Student: The target is the periplasmic divalent cation tolerance protein from Kerstersia: MTTLPPDCELLLSTFPDLALAQAVADELVLGGFAACVQIGAPVHSTYSWEGKLEHATEYPLQAKLSQAQRAGAIATIQRHHPYAVPEIICLPISAGLPAYLEWITACSTPAPAGPQA

The starting binder is an antibody Fv: VH: EVQLQESGPSLVKPSQTLSLTCSVTGDSVTSSIWSWIRKFPGNKLEYMGYILSSGGTSYHPSLKSRISITRDTSKNQYYLQLNSVTTEDTATYYCARFLLEYWGQGTSVTVSS VL: DIVLTQSPATLSVTPGDSVSLSCRASQSVDFSLHWYQQKSHESPRLLIKYASQLVSGIPSRFSGSGSGTDFTLSINSVETEDFGMYFCQQLDSSGFTFGGGTKLEIK

Predicted structure:
Amino acid sequence: MTTLPPDCELLLSTFPDLALAQAVADELVLGGFAACVQIGAPVHSTYSWEGKLEHATEYPLQAKLSQAQRAGAIATIQRHHPYAVPEIICLPISAGLPAYLEWITACSTPAPAGPQA
Amino acid sequence: EVQLQESGPSLVKPSQTLSLTCSVTGDSVTSSIWSWIRKFPGNKLEYMGYILSSGGTSYHPSLKSRISITRDTSKNQYYLQLNSVTTEDTATYYCARFLLEYWGQGTSVTVSS
Amino acid sequence: DIVLTQSPATLSVTPGDSVSLSCRASQSVDFSLHWYQQKSHESPRLLIKYASQLVSGIPSRFSGSGSGTDFTLSINSVETEDFGMYFCQQLDSSGFTFGGGTKLEIK
């Protein structure tokens, strides 16, 4: 029995408001870049930018995607993100339920034409 | 610079379909997310829905059974279709980019016999 | 749905006065509250995003404050070009909703 290789990834990003995070989540799923996107409760971000200590409230976004869709997912987020350098990072998924990992990969495939597929 | 301009009829009869066009310059209808908003008499604003760069749509729940937002990439236009209008649909209609940072001039639509 | 209640409905002032406009949300929107100005025969213009962030190109006499459910737009020394309608707007999970507006008019 062949083990499904873990070429699935978890993409992490943050957004300054919920409606934008939701629209980008929809873009990622409907564009075929992500199988599932979750938006978390707001977080309090602390960071240094241009020599200043900054604070912000942000909505975390995480997307499950195949490695093949990584570049397209990053481009999609970047295109709609209001920040010049938004947080977009990807982590490999080292293991998971095989049926779930297969579902992630399948979601990046356009729906078959008709029932014969 | 991004510019939007609404066009369409100013008078529509009840039970008919309202159809409006938004012409976009300075950006592409396939590169951004585009929306429709309306302002009723008495200054009440309502966000009607949007079309994603992927072509997917999201609509206000109260309008979902009657509304359609579509686009024509060759003309760089997107459209509002609102079916089965009543006098309560009388409003000024605006097209806007998703986060409402750019708005059209607005077009006044009256629904009357 | 989240209801945004703006008060007062009308505010009559003389140029040079300083004013505050209120927006109250029916439930917390954190900082996801934005302010728009609409002058007669014009489309709305974004003034303040995320409760307190002044949009580039907007005069510094405008400022915003608040979080959660209570928000304020302040105009220091009102100028004649500031008369018109002001709307608050939120962008949370219930979608985009607007307040009923405050009309700022000359006394």

Where do they meet?

Tutor: Mainly along a helical stretch of the target that includes Ala19, Leu20, Ala23, Asp26 and Glu27. The heavy chain covers most of it and reaches the target's Arg79 and His80, while the light chain meets Ala19 and the loop residues Pro16 and Asp17. All structures and binding effects here are computed, not measured. Numbering runs sequentially along each chain, and binder residues are marked heavy or light.

Student: Taking the start as our reference, does light tyrosine 50 to threonine reduce affinity?

Tutor: Yes, it is predicted to. In CDR-L2, light Tyr50 lies against the target's Pro16 and Asp17 and hydrogen-bonds to Asp17. Threonine keeps Pro16 and touches Tyr83, but seems too short to bring its hydroxyl to the aspartate.

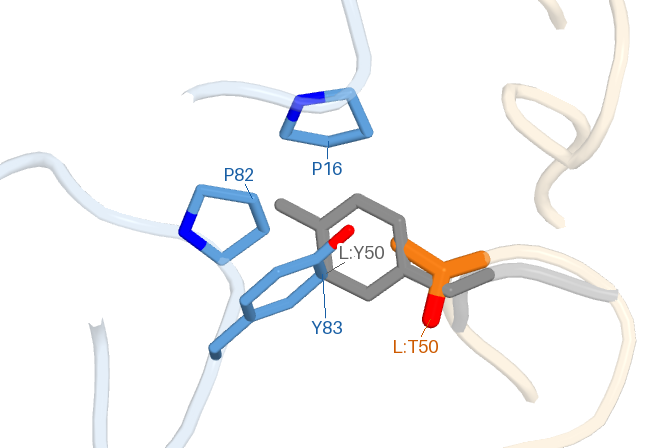
Light tyrosine 50 to threonine near Pro16, Pro82 and Tyr83, with the old side chain gray, the new one orange and target residues blue. Here and below, any dashes link polar atoms that lie close in one sampled model; the description keeps to bonds found in a majority of the models.

Student: Does heavy isoleucine 33 to valine do anything to binding?

Tutor: Yes, it is predicted to weaken it. This CDR-H1 isoleucine rests against the target's Glu27 and His80. The variant cannot be placed reliably, so it is only a guess that the missing carbon loosens that fit.

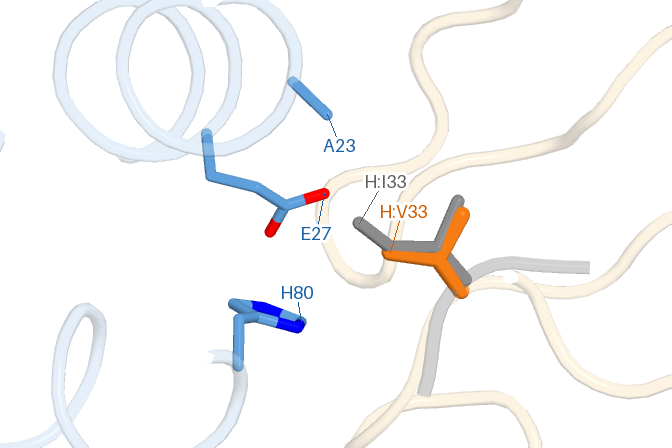
Heavy isoleucine 33 to valine, with the target's Ala23, Glu27 and His80.

Student: How would the binder fare with heavy serine 31 to asparagine and light phenylalanine 31 to glutamine?

Tutor: Likely better than the reference, which it replaces. In CDR-H1, heavy Asn31 keeps serine's backbone hydrogen bond to the target's Arg79. In CDR-L1, light Phe31 only grazes Thr57, and glutamine grazes Ala56 and Thr57. These similar contacts don't explain the gain, and neither substitution can be credited alone.

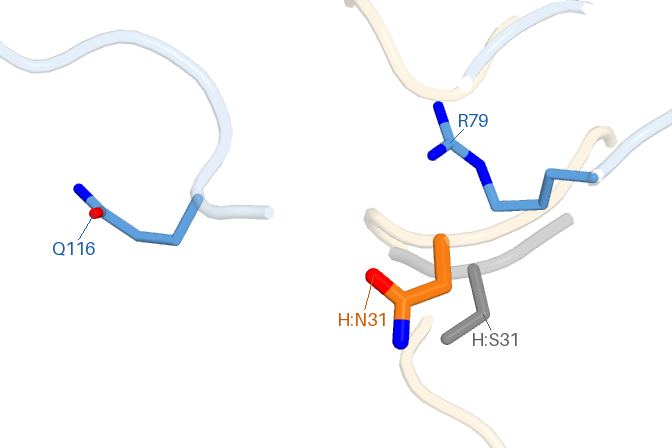
Heavy serine 31 to asparagine, with the target's Arg79 and Gln116.

Student: Is heavy leucine 52 to lysine, with heavy glycine 56 to arginine, an improvement or a regression?

Tutor: A large predicted regression. Both sit in CDR-H2, where heavy Leu52 nestles against the target's Ala23, Asp26 and Glu27, and heavy Gly56 skims Leu30. The variant has no dependable pose. Positive charges might look attractive near those acids, but these long side chains may disrupt a close fit.

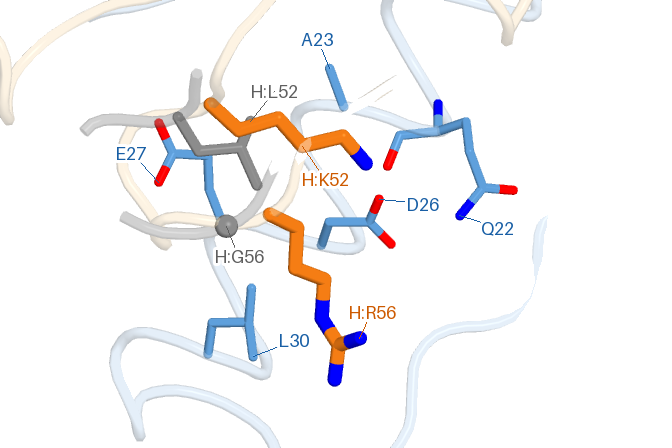
Heavy leucine 52 to lysine and glycine 56 to arginine, laid onto the earlier pose beside the target's Ala23, Asp26, Glu27 and Leu30.

Student: Does light aspartate 30 to tyrosine reduce affinity?

Tutor: No, it raises the predicted affinity, and this design becomes the reference. The aspartate in CDR-L1 touches only the target's Thr57, whereas tyrosine spreads across Pro42, Thr57 and Tyr59. A broad aromatic ring probably suits these uncharged neighbours better than a short, charged group.

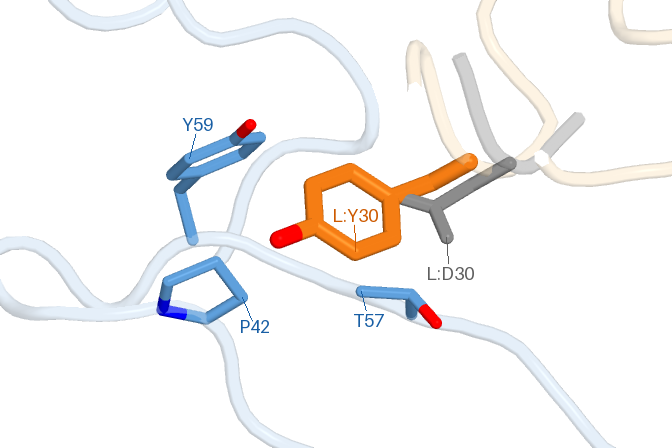
Light aspartate 30 to tyrosine, with the target's Pro42, Thr57 and Tyr59.

Student: Does light serine 32 to tyrosine, in the same loop, affect binding?

Tutor: Yes, modelled binding weakens sharply. Serine hydrogen-bonds to the target's Asp17. Tyrosine instead bonds to the backbones of Pro16 and Thr57 and presses against Pro16, Asp17 and Tyr59. Meanwhile light Tyr30 loses the target's Tyr59, and light Tyr50 loses its Pro82. The ring apparently gains its contacts by crowding its neighbours and sacrificing the Asp17 bond.

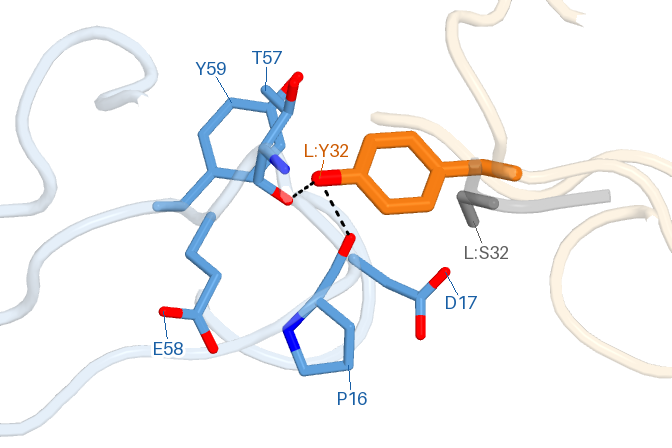
Light serine 32 to tyrosine, with the target's Pro16, Asp17, Thr57 and Tyr59.

Student: Suppose the binder carries heavy tyrosine 50 to glutamine and heavy glycine 56 to serine. How does it compare?

Tutor: Likely far worse than the reference. Heavy Tyr50 in CDR-H2 covers the target's Ala23, which glutamine hardly reaches, and heavy Leu52 loses Ala23 too. Serine, like glycine, only brushes Leu30. Uncovering the nonpolar alanine is a plausible cause, though the serine may share the blame.

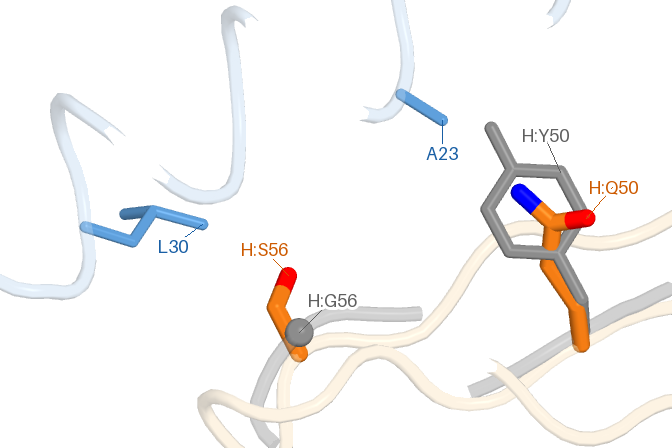
Heavy tyrosine 50 to glutamine and glycine 56 to serine, with the target's Ala23 and Leu30.

Student: Is heavy leucine 52 to valine an improvement or a regression?

Tutor: A large regression, by prediction. Valine keeps the target's Glu27 but loses Ala23 and Asp26. Heavy Ile33 shifts from Glu27 to Ala23, and although heavy Tyr50 gains a hydrogen bond to Asp26, the side chains of heavy Ser53 and Ser54 lose theirs to Glu27. Leucine's length seems to keep the surrounding residues in register.

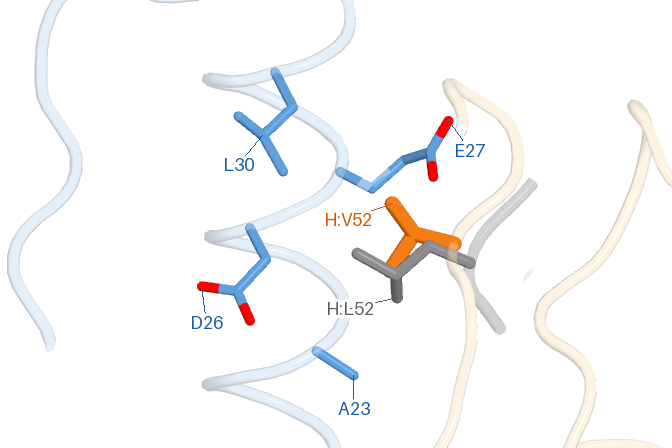
Heavy leucine 52 to valine, with the target's Ala23, Asp26, Glu27 and Leu30.

Student: Does light serine 32 to threonine lower affinity?

Tutor: Yes, the prediction is lower. Threonine touches the target's Asp17 without hydrogen-bonding to it, and light Tyr50 again loses Pro82. The hydroxyl is still there, but the added methyl may turn it away. As with tyrosine, extra bulk seems to cost this bond.

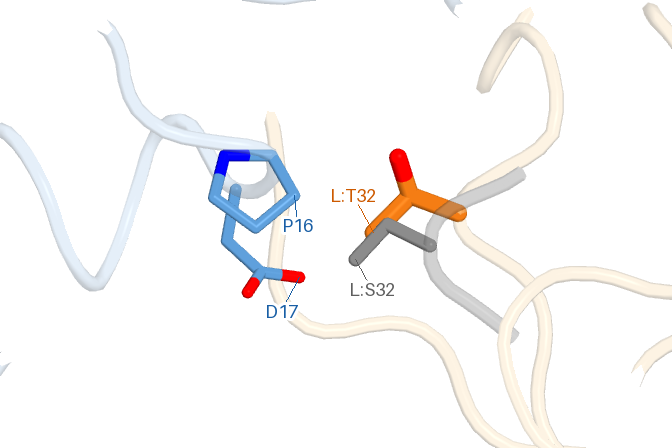
Light serine 32 to threonine, with the target's Pro16 and Asp17.

Student: Do heavy phenylalanine 98 to glutamate and light histidine 34 to glutamine together change binding?

Tutor: Yes, they are expected to weaken it greatly. Heavy Phe98 in CDR-H3 lies over the target's Leu20 and Ala23, while light His34 in CDR-L1 is just within reach of Asp17. No trustworthy pose emerges for the variant. A charge on that hydrophobic patch is the natural suspect, but it is not tested alone.

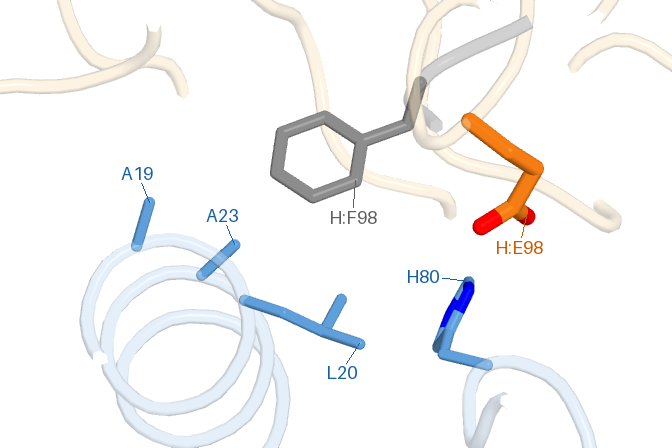
Heavy phenylalanine 98 to glutamate, with the target's Ala19, Leu20, Ala23 and His80.

Student: How would heavy serine 54 to valine with light serine 94 to valine fare?

Tutor: Likely better, and this becomes the reference. Heavy Val54 in CDR-H2 gives up serine's side-chain hydrogen bond to the target's Glu27, keeps the backbone one, and extends its packing from Leu30 to Glu27 and Gly31. Light position 94 in CDR-L3 has no lasting contact either way.

Nearby, light Leu91 makes a backbone hydrogen bond with the target's Ala19 and light Asp92 settles against its Tyr59, while light Tyr30 loses Tyr59 and light Ser93 loses Leu18. Nonpolar packing at heavy 54 may help, but with both chains shifting, the credit stays shared.

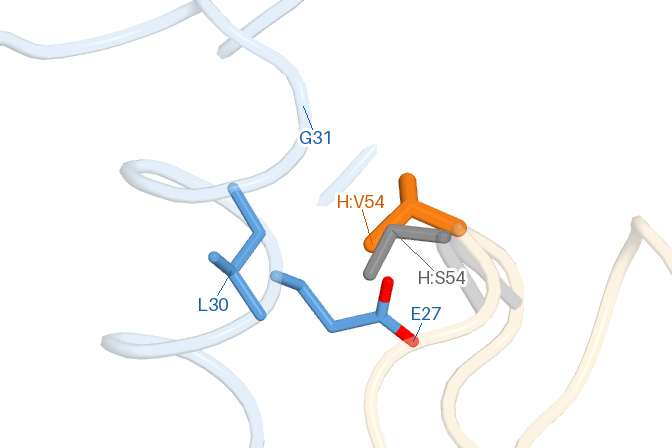
Heavy serine 54 to valine, with the target's Glu27, Leu30 and Gly31.

Student: Is heavy valine 54 to serine, with light tyrosine 30 to arginine, a step forward or back?

Tutor: A large predicted step back. It removes the valine lying against the target's Glu27, Leu30 and Gly31 and the ring lying against Pro42 and Thr57, and the new pose is uncertain. Earlier designs accommodate heavy Ser54, so suspicion leans toward the charged arginine, without proof.

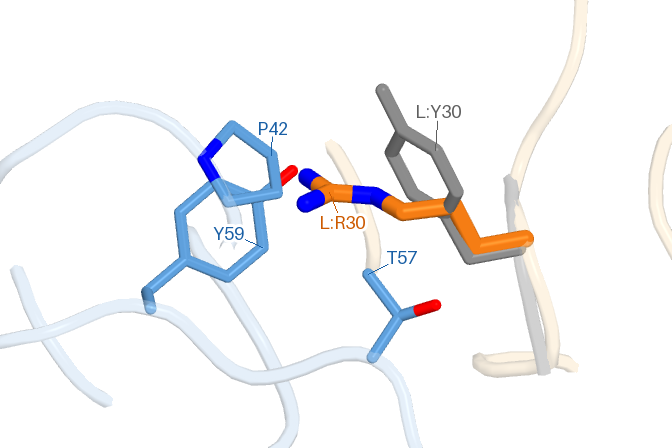
Light tyrosine 30 to arginine, laid onto the earlier pose beside the target's Pro42, Thr57 and Tyr59.

Student: Do light aspartate 92 to tyrosine and light serine 93 to leucine reduce affinity?

Tutor: Yes, in the model they do. In CDR-L3, light Tyr92 loses aspartate's hydrogen bond to the target's Tyr59, but leans on Leu18 and Tyr59 and forms a backbone bond with Ala19. Leucine meets Leu18, which serine only skims. Light Ser32 gains a bond to the target's Pro16 backbone, and light Val94 picks up Ala19 as light Leu91 stops packing there. The added bulk may unsettle the loop, though the contacts give no clear cause.

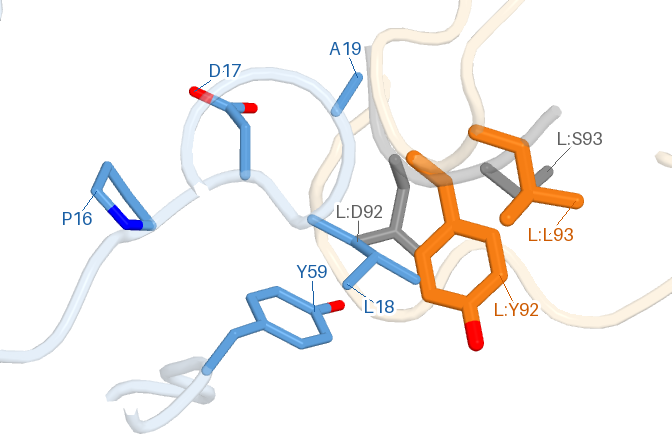
Light aspartate 92 to tyrosine and serine 93 to leucine, with the target's Leu18, Ala19 and Tyr59.

Student: Do light leucine 91 to serine and light phenylalanine 96 to isoleucine do anything to binding?

Tutor: Not really, the pair is predicted to be neutral, so the reference stays. Light Ser91 loses leucine's packing against the target's Ala19 but keeps the backbone bond. It also hydrogen-bonds to Asp17, while light Ser32 switches from Asp17 to the Pro16 backbone. Isoleucine, also in CDR-L3, still covers Ala19. One serine appears to take over the other's job.

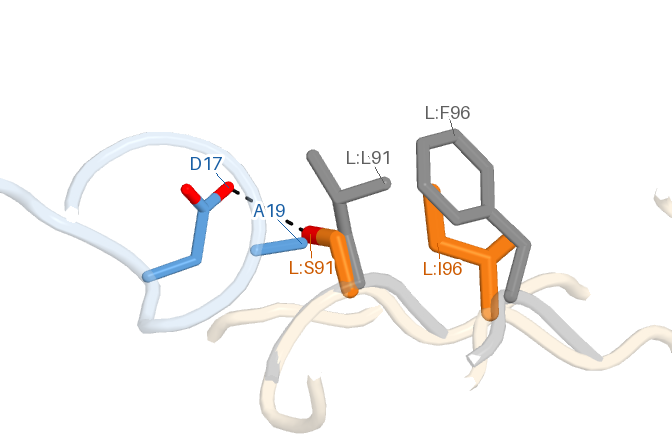
Light leucine 91 to serine and phenylalanine 96 to isoleucine, with the target's Asp17 and Ala19.

Student: How would the binder do with heavy glutamate 101 to aspartate?

Tutor: Likely on par with the reference. Neither acid makes a persistent contact with the target from this CDR-H3 position, and the charge is unchanged.

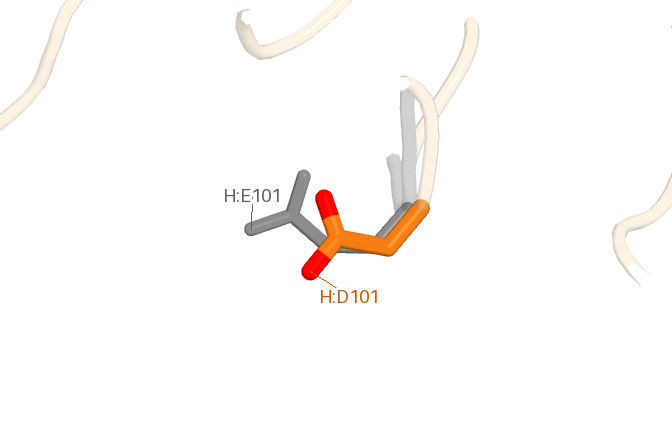
Heavy glutamate 101 to aspartate, with no target residue close enough to be drawn.

Student: Is heavy leucine 52 to phenylalanine an improvement or a regression?

Tutor: A computed regression. The ring keeps the target's Ala23, Asp26 and Glu27 and adds Leu30, but heavy Tyr50 loses Ala23 and heavy Val54 no longer packs against Glu27. If valine is too small here, phenylalanine looks too large.

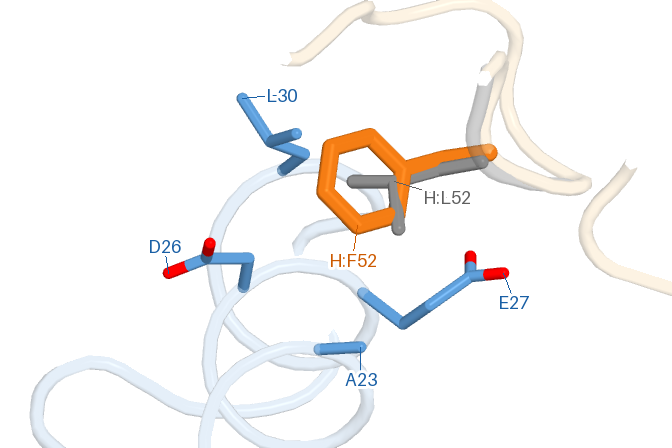
Heavy leucine 52 to phenylalanine, with the target's Ala23, Asp26, Glu27 and Leu30.

Student: Do heavy serine 32 to aspartate and light aspartate 92 to alanine cost any affinity?

Tutor: No, predicted affinity stays about the same. In CDR-H1, heavy Ser32 grazes the target's His80, and aspartate grazes Arg79 as well. Light Ala92 loses the hydrogen bond and close contact with the target's Tyr59, but light Tyr30 returns to that residue. The bond therefore seems dispensable, at least in this pairing.

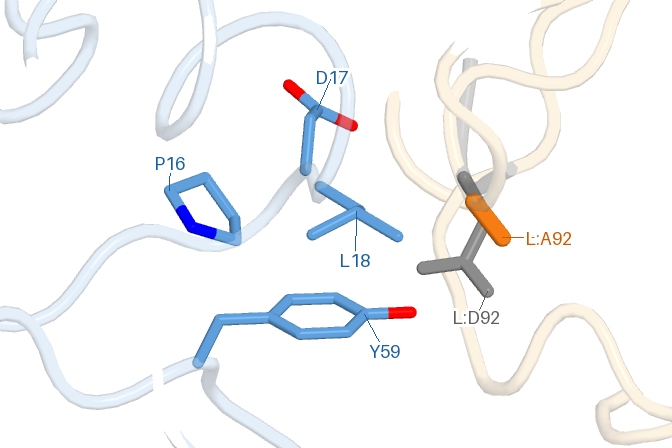
Light aspartate 92 to alanine, with the target's Leu18 and Tyr59.

Student: Does light phenylalanine 96 to isoleucine affect binding by itself?

Tutor: Not really, it is neutral in the prediction. Both side chains sit against the target's Ala19, which suggests that a hydrophobic group is enough and a ring is optional.

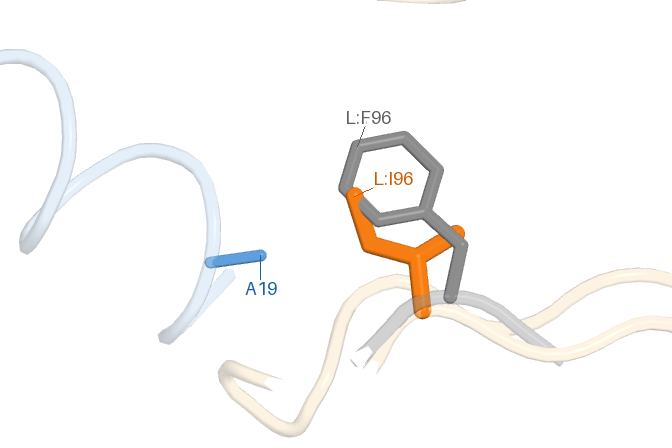
Light phenylalanine 96 to isoleucine, with the target's Ala19.

Student: Which design is best overall?

Tutor: The one carrying heavy Asn31 and Val54 with light Tyr30, Gln31 and Val94: VH: EVQLQESGPSLVKPSQTLSLTCSVTGDSVTNSIWSWIRKFPGNKLEYMGYILSVGGTSYHPSLKSRISITRDTSKNQYYLQLNSVTTEDTATYYCARFLLEYWGQGTSVTVSS VL: DIVLTQSPATLSVTPGDSVSLSCRASQSVYQSLHWYQQKSHESPRLLIKYASQLVSGIPSRFSGSGSGTDFTLSINSVETEDFGMYFCQQLDSVGFTFGGGTKLEIK

It is predicted to bind far better than the start, with a confidently modelled interface in which light Gln31 now hydrogen-bonds to the target's Thr57 backbone.

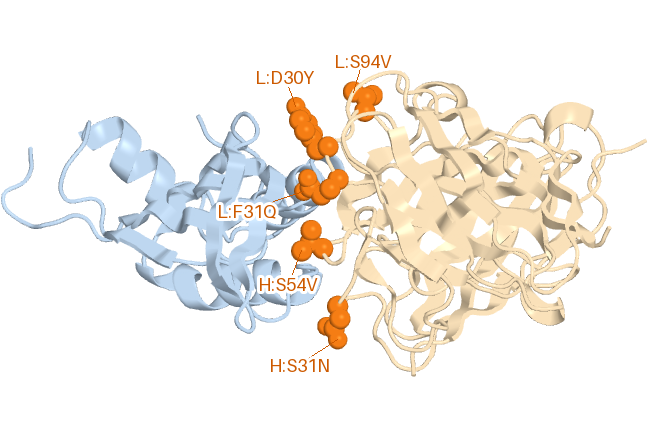
The whole final complex, with the target pale blue, the binder pale orange and side chains that differ from the start as orange spheres.

Student: So what does this target want from a binder?

Tutor: The predictions favor well-fitted nonpolar cover for its helix: heavy Ile33 against Glu27 and His80, and a leucine at heavy 52 across Ala23, Asp26 and Glu27. Paired substitutions also support keeping heavy Tyr50 and Phe98 over Ala23, and heavy Val54 near Leu30. The target's Glu27 takes hydrogen bonds from heavy Ser53 and the backbone of heavy Val54.

On the light chain, they favor Tyr50 and a small Ser32 bonding to the target's Asp17, an aromatic at position 30 against Pro42 and Thr57, and a hydrophobic side chain at 96 over Ala19. They argue against resizing heavy 52, enlarging light 32 and, more tentatively, adding bulk at light 92 and 93 or putting charges in place of the packing residues. Extra contacts tend not to help when they displace the neighbours' own.